Substitutions in a minibinder against a cyanobacterial pentapeptide repeat protein

The target was a pentapeptide repeat-containing protein from Cyanophyceae, possibly a single domain of it.

Target sequence: MDAEELLEKYAEDERNFQKVKLNGVELKGADLSEIDLSYADLTGADLSEANLSKAKLISTSLSRASLTGANLSGVEINSTNLSLADLRDADLSGANLSSCNLSNANLDRANLTGANLSGANLTRAALSEAKITGANLYGANLTGADLTGADLSRSNLSAANFQDVNLQGAKLKAVNLNKFNLSGLNLDNVDISGADLGDTNLKKSSLQGANLERSSLQGANLIKANLRKANLKRADLTDARTYGAIIKETDLSGAIMPDGEIFNSDTSKKD

Starting minibinder sequence: PTREEIAEALARFKARARRLAETDEDMAEMLVNLDEAETYPQQYFVVHAMVPYMIGRDPEFEALGREALALLLEQIRAES

Predicted starting complex, target first:
Amino acid sequence: MDAEELLEKYAEDERNFQKVKLNGVELKGADLSEIDLSYADLTGADLSEANLSKAKLISTSLSRASLTGANLSGVEINSTNLSLADLRDADLSGANLSSCNLSNANLDRANLTGANLSGANLTRAALSEAKITGANLYGANLTGADLTGADLSRSNLSAANFQDVNLQGAKLKAVNLNKFNLSGLNLDNVDISGADLGDTNLKKSSLQGANLERSSLQGANLIKANLRKANLKRADLTDARTYGAIIKETDLSGAIMPDGEIFNSDTSKKD
Amino acid sequence: PTREEIAEALARFKARARRLAETDEDMAEMLVNLDEAETYPQQYFVVHAMVPYMIGRDPEFEALGREALALLLEQIRAES
């Protein structure tokens, strides 16, 4: 089936295109909302700027496909091969991406707000500046992913694998990272204010310029962590291990120290 | 406490730490961190991390560190 035949049938209100072979098909800008392409082969297809809102793409091959700027909002795309796909600037808000292969995919600036990424393979994916707010990343594999500047605020990160990720400048506000292993990671300029980092392993991590204001670091391992220029105002460091941590230019105003002593912030100067 | 009293307590603690650093690379790194600490809260943070390192092995190091912590804490509280 070629693009012309597909579009003619779609215009005649056909929506069932399960198992079709559309390798390398040119469908740039096509309106394919609510189409069912489940089990299809779209390897290398050009779907850039296409409207695939609320489509079904279950167990489909989209490896190496171009989906730049595509509307994939609300799509059912679980168990699909998206390895090496180009999803830059795509709208994946509310999409079901569970168990997808997104290894080496480019998701830079994609909107993943509220998406289900549970069990997804995101190894070495590019996610710089992606909106991942409120997403479900339960059990996702983010090994080696680039999350530079991404917004993961309020997402479910339980059981996710964060080995070798780059979180520089990411937003992780109000996330639960309790007992995570973030050792050796680059967390420079991250905003993790208000987060739960209790018992988190941050050994030898870089947190230069990070915002940790009002975060819980109770029992955290900060041995040899680089906290230069970090904001730890009102952070709770009770029982944290801080041996070798670099604290040059670090703001500790109002923090609860590892021994439970509180360095009172100057609240009288707010006037 | 006076700035001089705090500086003297830190100097005695650093002198003991320097001796330990001759055979302990982690202690040497901690001493660099203490030398770079510019504020009393930063100094408190570093000294507090160093003191437990030698618990049960160097009572003088522990005593000097606790003395410095006490003076630093008093000064930090006076400034709050």
């Amino acid at each position: 089936m070629d693009a012309e035949e597909l579009l003619e049938k779609y215009a005649e209100d056909e929506r069932n295109f399960q198992k079709v072979k559309l390798n390398g098909v040119e469908l740039k800008g096509a309106d394919l909302s609510e189409i069912d392409l489940s089990y299809a082969d779209l390897t290398g297809a050009d779907l850039s700027e296409a409207n695939l809102s609320k489509a079904k793409l279950i167990s489909t091959s989209l490896s190496r496909a171009s989906l730049t700027g595509a509307n994939l909002s609300g799509v059912e795309i679980n168990s699909t091969n998206l390895s090496l796909a180009d999803l830059r600037d795509a709208d994946l808000s509310g999409a079901n991406l569970s168990s997808c292969n997104l290894s080496n995919a480019n998701l830079d600036r994609a909107n993943l707000t509220g998406a289900n990424l549970s069990g997804a393979n995101l190894t070495r994916a590019a996610l710089s500046e992606a909106k991942i707010t409120g997403a479900n990343l339960y059990g996702a594999n983010l090994t080696g992913a680039d999350l530079t500047g991404a917004d993961l605020s309020r997402s479910n990160l339980s059981a996710a694998n964060f080995q070798d990720v780059n979180l520089q400048g990411a937003k992780l506000k109000a996330v639960n990272l309790n007992k995570f292993n973030l050792s050796g990671l680059n967390l420079d300029n991250v905003d993790i204010s208000g987060a739960d980092l209790g018992d988190t392993n941050l050994k030898k991590s870089s947190l230069q310029g990070a915002n940790l204001e009002r975060s819980s670091l109770q029992g955290a391992n900060l041995i040899k962590a680089n906290l230069r220029k970090a904001n730890l105002k009102r952070a709770d460091l009770t029982d944290a291990r801080t041996y070798g941590a670099i604290i040059k230019e670090t703001d500790l105003s109002g923090a609860i120290m590892p021994d439970g002593e509180i360095f009172n912030s100057d609240t009288s100067k707010k006037d | 406490p006076t700035r001089e009293e705090i500086a003297e307590a830190l100097a005695r603690f650093k002198a003991r730490a320097r001796r330990l650093a001759e055979t302990d690379e982690d202690m040497a790194e901690m001493l660099v961190n203490l030398d770079e600490a510019e504020t009393y809260p930063q100094q408190y943070f570093v000294v507090h991390a160093m003191v437990p390192y030698m618990i049960g092995r160097d009572p003088e190091f522990e005593a000097l560190g606790r003395e410095a912590l006490a003076l630093l804490l008093e000064q930090i509280r006076a400034e709050s």

All structures and outcomes below were predicted by computation, and none was measured in an experiment.

1. The binder substitutions D26I and S80Y were computed to be unfavorable together. In the starting design, D26 in helix 2 formed a salt bridge with target K224 and lay against target Y243, while the C-terminal S80 touched target N264. The variant could not be placed on the target with confidence. Isoleucine cannot pair with a lysine's charge, which may have mattered, but its effect was not separable from that of the tyrosine. The starting sequence remained the working design.

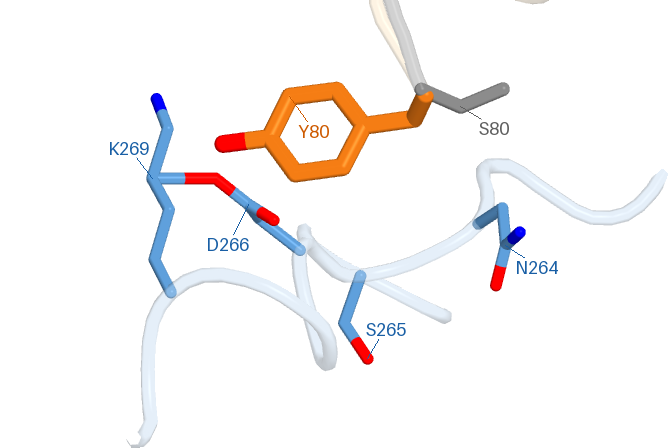
S80Y near target N264, S265, D266 and K269, with the variant overlaid on the earlier pose (old side chain gray, new one orange, target residues blue). Each close-up shows one of several predicted models, with close polar atoms joined by dashes; some don't hold up in repeat predictions, and the text doesn't count them.

2. N33D with S80W was computed to be roughly neutral. N33 in helix 2 had hydrogen-bonded to the backbone of target G244 and A245, whereas aspartate, which lacks the amide donor, made no stable contact. W80 rested on target I256 instead of N264, and the pose shifted. Binder D26 and E29 lost their salt bridges to target K224, while binder E36 gained one to target K248. Such exchanges may have balanced out, and neither substitution was kept.

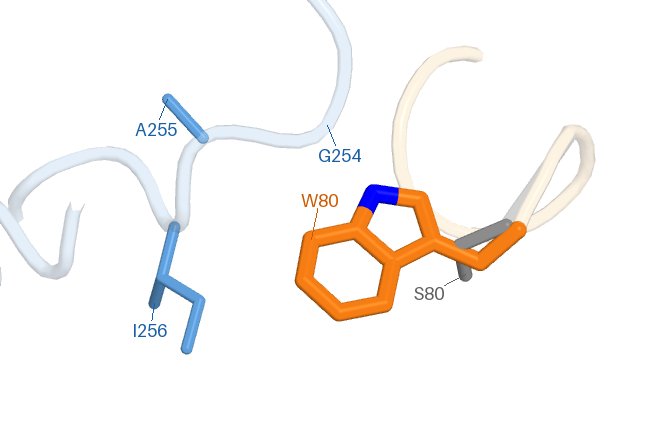
S80W beside target G254, A255 and I256, with the old binder overlaid on the new pose.

3. Combining P41D and Y44R in helix 3 left the computed outcome about the same. D41 retained the proline's contact with target F263 and added hydrogen bonds with target N264 and T267. Y44 had lain against F263 and hydrogen-bonded to target D259; R44 formed a salt bridge with D259 and rested on target M257. The pose moved, costing contacts that included binder V46 with target I247 and binder L73 with target E261. The new polar pairings apparently only offset the losses, and the working design stood.

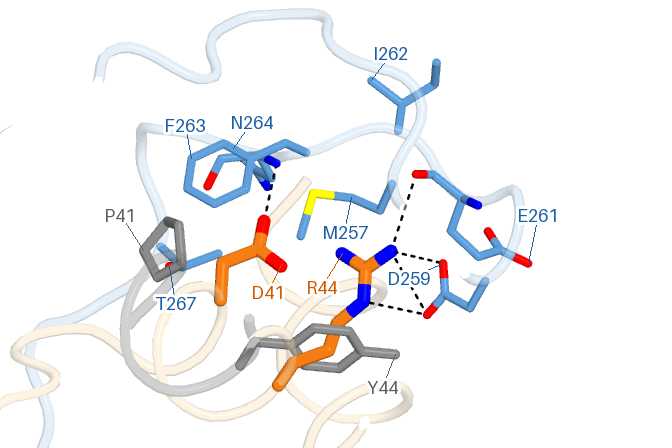
Y44R and P41D among target M257, D259, E261, F263, N264 and T267.

4. A variant carrying M27L and Y44K was computed to be unfavorable and was discarded. M27 in helix 2 had made no consistent contact with the target, while Y44 engaged both D259 and F263. No reliable pose emerged. Losing the aromatic ring may have contributed, but arginine had been tolerated there alongside P41D, so neither ring loss nor positive charge was a sufficient explanation. M27L could also have been responsible.

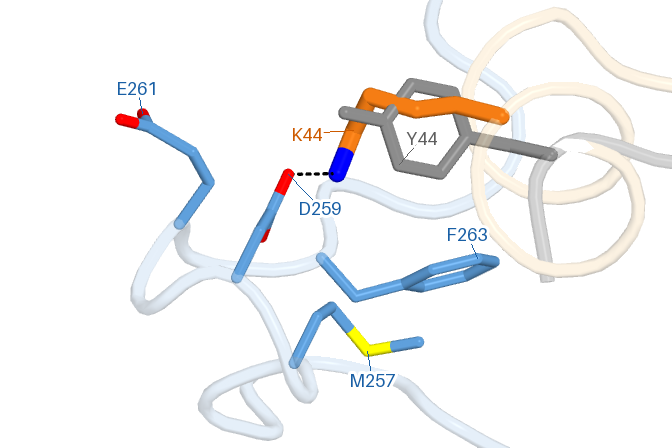
Y44K near target M257, D259, E261 and F263.

5. Little computed change followed from P41Q and Q42E. Q41 touched target F263 as proline had. E42 stayed against target I247 but lacked the glutamine's hydrogen bonds to the backbone of I247 and T250, and binder F45 lost contact with target L252. Those interactions appeared dispensable in this combination. The pair was not carried forward.

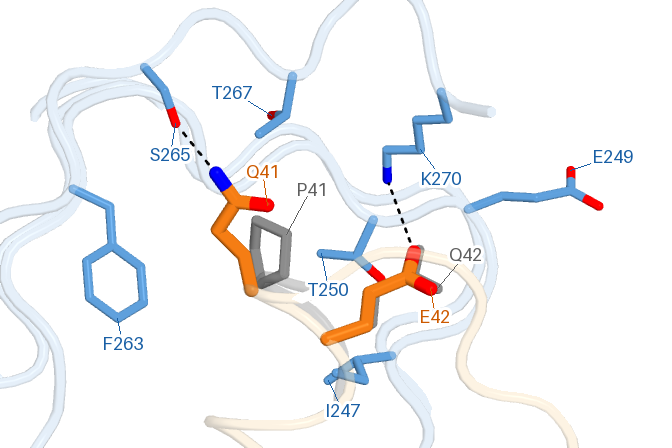
Q42E and P41Q with target I247, E249, T250 and F263 among the surrounding residues.

6. The single substitution H48L was computed to be favorable. Histidine in helix 3 had lain against target P258 and D259 and hydrogen-bonded to the latter. Leucine preserved both contacts without the hydrogen bond. Elsewhere, binder E29 lost its salt bridge to target K224, and binder N33 its hydrogen bond to target G244. The gain despite these losses suggested that a nonpolar side chain suited the proline ring better than an imidazole, which is costlier to remove from water. This variant became the working design.

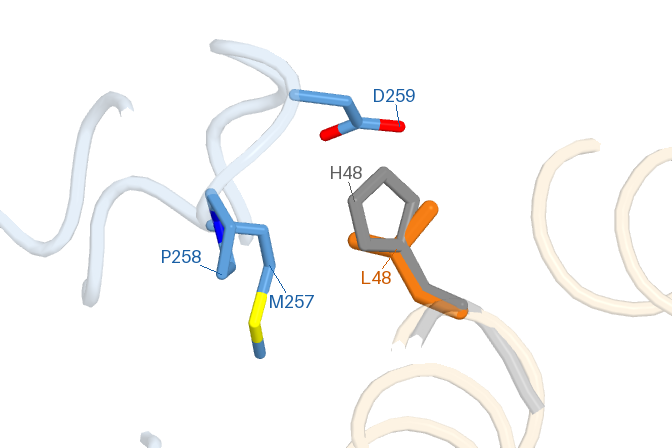
H48L next to target M257, P258 and D259.

7. On its own, S80H was computed to be essentially neutral. Serine had contacted target N264, whereas histidine only grazed target T267. The binder's terminal residue seemed to contribute little in either form, and serine was retained.

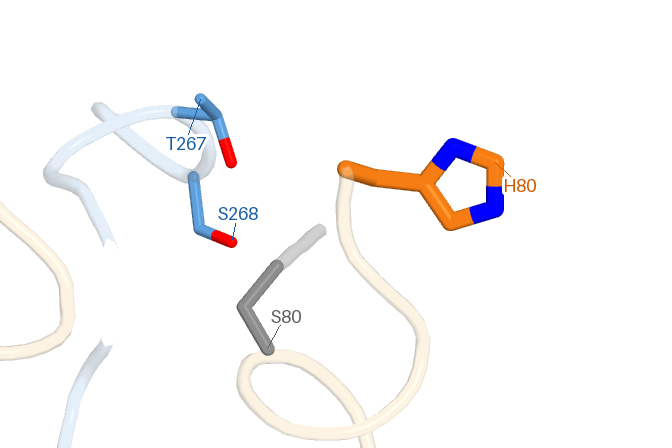
S80H near target T267 and S268, with the old binder overlaid on the new pose.

8. Pairing P41E with S80H made no appreciable computed difference. Glutamate took over the proline's contact with target F263, and H80 lay against target N264 and S265. Neither side chain formed a hydrogen bond or salt bridge with the target, consistent with the unchanged outcome. The working design still carried only H48L.

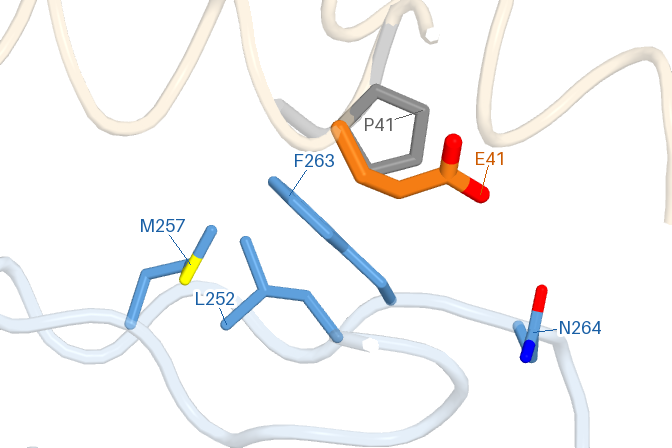
P41E beside target L252, M257, F263 and N264.

9. Q42E together with F45T was computed to be strongly unfavorable. F45 in helix 3 had occupied a largely hydrophobic patch formed by target L237, T242, A245, I247, L252 and M257, while Q42 touched I247 and hydrogen-bonded to the T250 backbone. The variant had no dependable pose. Because Q42E had been tolerated in variant 5, the likelier cause was F45T, threonine being too small and polar to fill the patch, although it was not tested alone. Both substitutions were dropped.

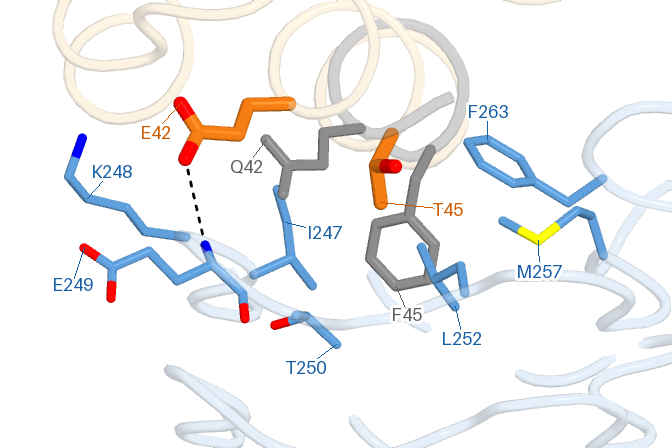
F45T and Q42E near target I247, T250, L252, M257 and F263.

10. For I76Y with S80H, the computed effect was favorable. I76 in helix 4 had rested on target F263. Tyrosine maintained that contact and added a hydrogen bond to the F263 backbone, which isoleucine's side chain cannot form. H80 touched target S265 instead of N264, and binder Y44 gained contact with target E261. Since S80H alone had been neutral on the same background, the benefit probably came from the tyrosine or its combination with histidine. Both entered the working design.

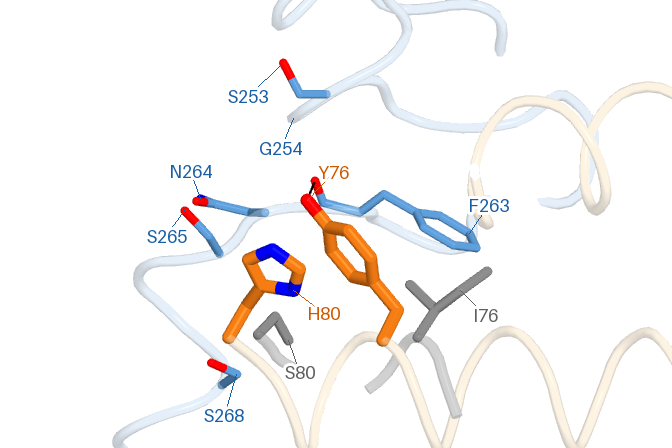
I76Y and S80H with target F263, N264, S265 and S268.

11. P41E and P52M, both in helix 3, were jointly computed to be favorable. P41 had contacted target L252 and F263; the longer glutamate reached M257 as well, presumably through its methylene groups. Position 52 had no persistent target contact as either proline or methionine. Removing a proline from within a helix could have steadied the binder, and P41E had brought no gain in variant 8, but the credit could not be assigned to either substitution. Both were carried forward.

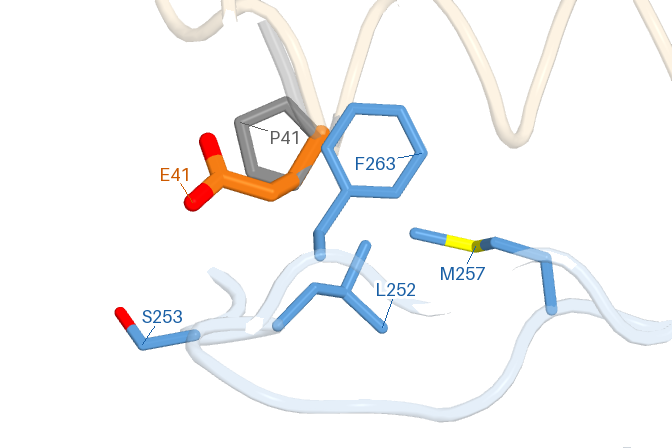
P41E alongside target L252, S253, M257 and F263.

12. The combination of L73W and H80Y was computed to be highly unfavorable. L73 in helix 4 had sat against target E261 and F263, whereas H80 only brushed target S265 and S268. The variant's placement was uncertain. A bulky indole may not have fitted where leucine did, though tyrosine at position 80 had also been present in the unfavorable variant 1. The working design was unchanged.

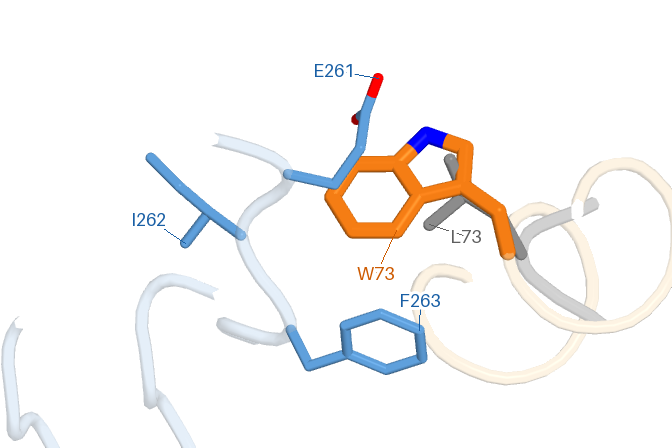
L73W near target E261, I262 and F263, with the variant overlaid on the earlier pose.

13. In helix 2, M30L plus E36R was computed to be markedly unfavorable. Leucine lay against target Y243 as methionine had. E36 had been in marginal contact with target K248, and R36 was similarly marginal against target I246 and I247. These small differences did not explain so large a decline, although reversing a charge near K248 could have introduced repulsion. Neither substitution was adopted.

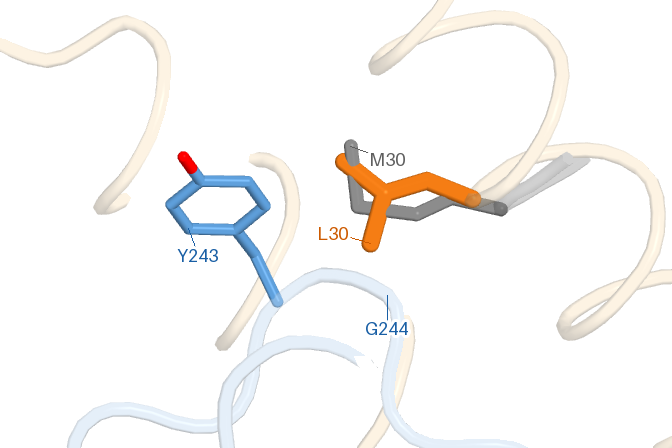
M30L beside target Y243 and G244.

14. L73W with H80T had a large unfavorable computed effect. Tryptophan again replaced the leucine adjoining target E261 and F263, and threonine replaced the peripheral histidine. No confident pose was obtained. The same result with two very different residues at position 80 pointed to L73W, plausibly through crowding, although it was never examined singly. The variant was set aside.

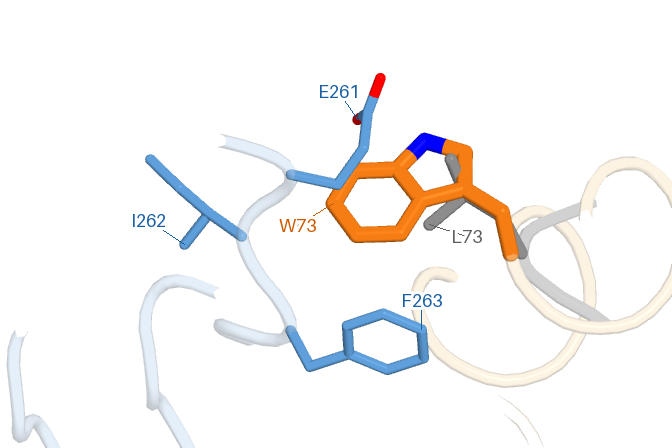
L73W against target E261, I262 and F263, shown with the variant superimposed on the earlier pose.

The best design overall was variant 11, carrying P41E, H48L, P52M, I76Y and S80H. It was computed to be far more favorable than the starting design, and its interface was predicted with confidence.

Final sequence: PTREEIAEALARFKARARRLAETDEDMAEMLVNLDEAETYEQQYFVVLAMVMYMIGRDPEFEALGREALALLLEQYRAEH

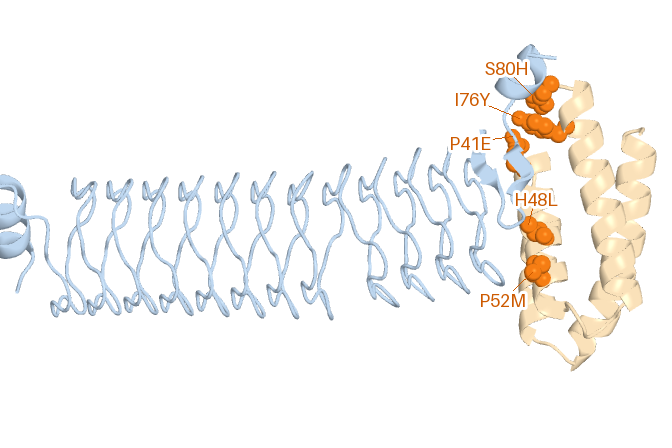
The final complex, with the target in pale blue, the binder in pale orange and side chains differing from the start as orange spheres.

The predictions favored an interface centered on binder helix 3, with a large hydrophobic side chain, F45, in the patch around target I247, L252 and M257, and a nonpolar L48 against target P258. Binder Y44 combined packing with a hydrogen bond to target D259, while Q42 and V46 covered target I247. Glutamate at position 41 and methionine in place of proline at 52 were favored as a pair. In helix 4, the preferred residues were a moderately sized leucine at 73 and a tyrosine at 76 that both packed against target F263 and hydrogen-bonded to its backbone, with R77 paired to target E261. Helix 2 retained the acidic D26 opposite target K224 and M30 against target Y243.

The predictions argued most strongly against shrinking F45, enlarging L73 to tryptophan, and combining M30L with E36R. The pairs D26I with S80Y and M27L with Y44K were also disfavored. Changes at the C-terminus, or added polar contacts that came with a shifted pose, offered no clear predicted gain by themselves.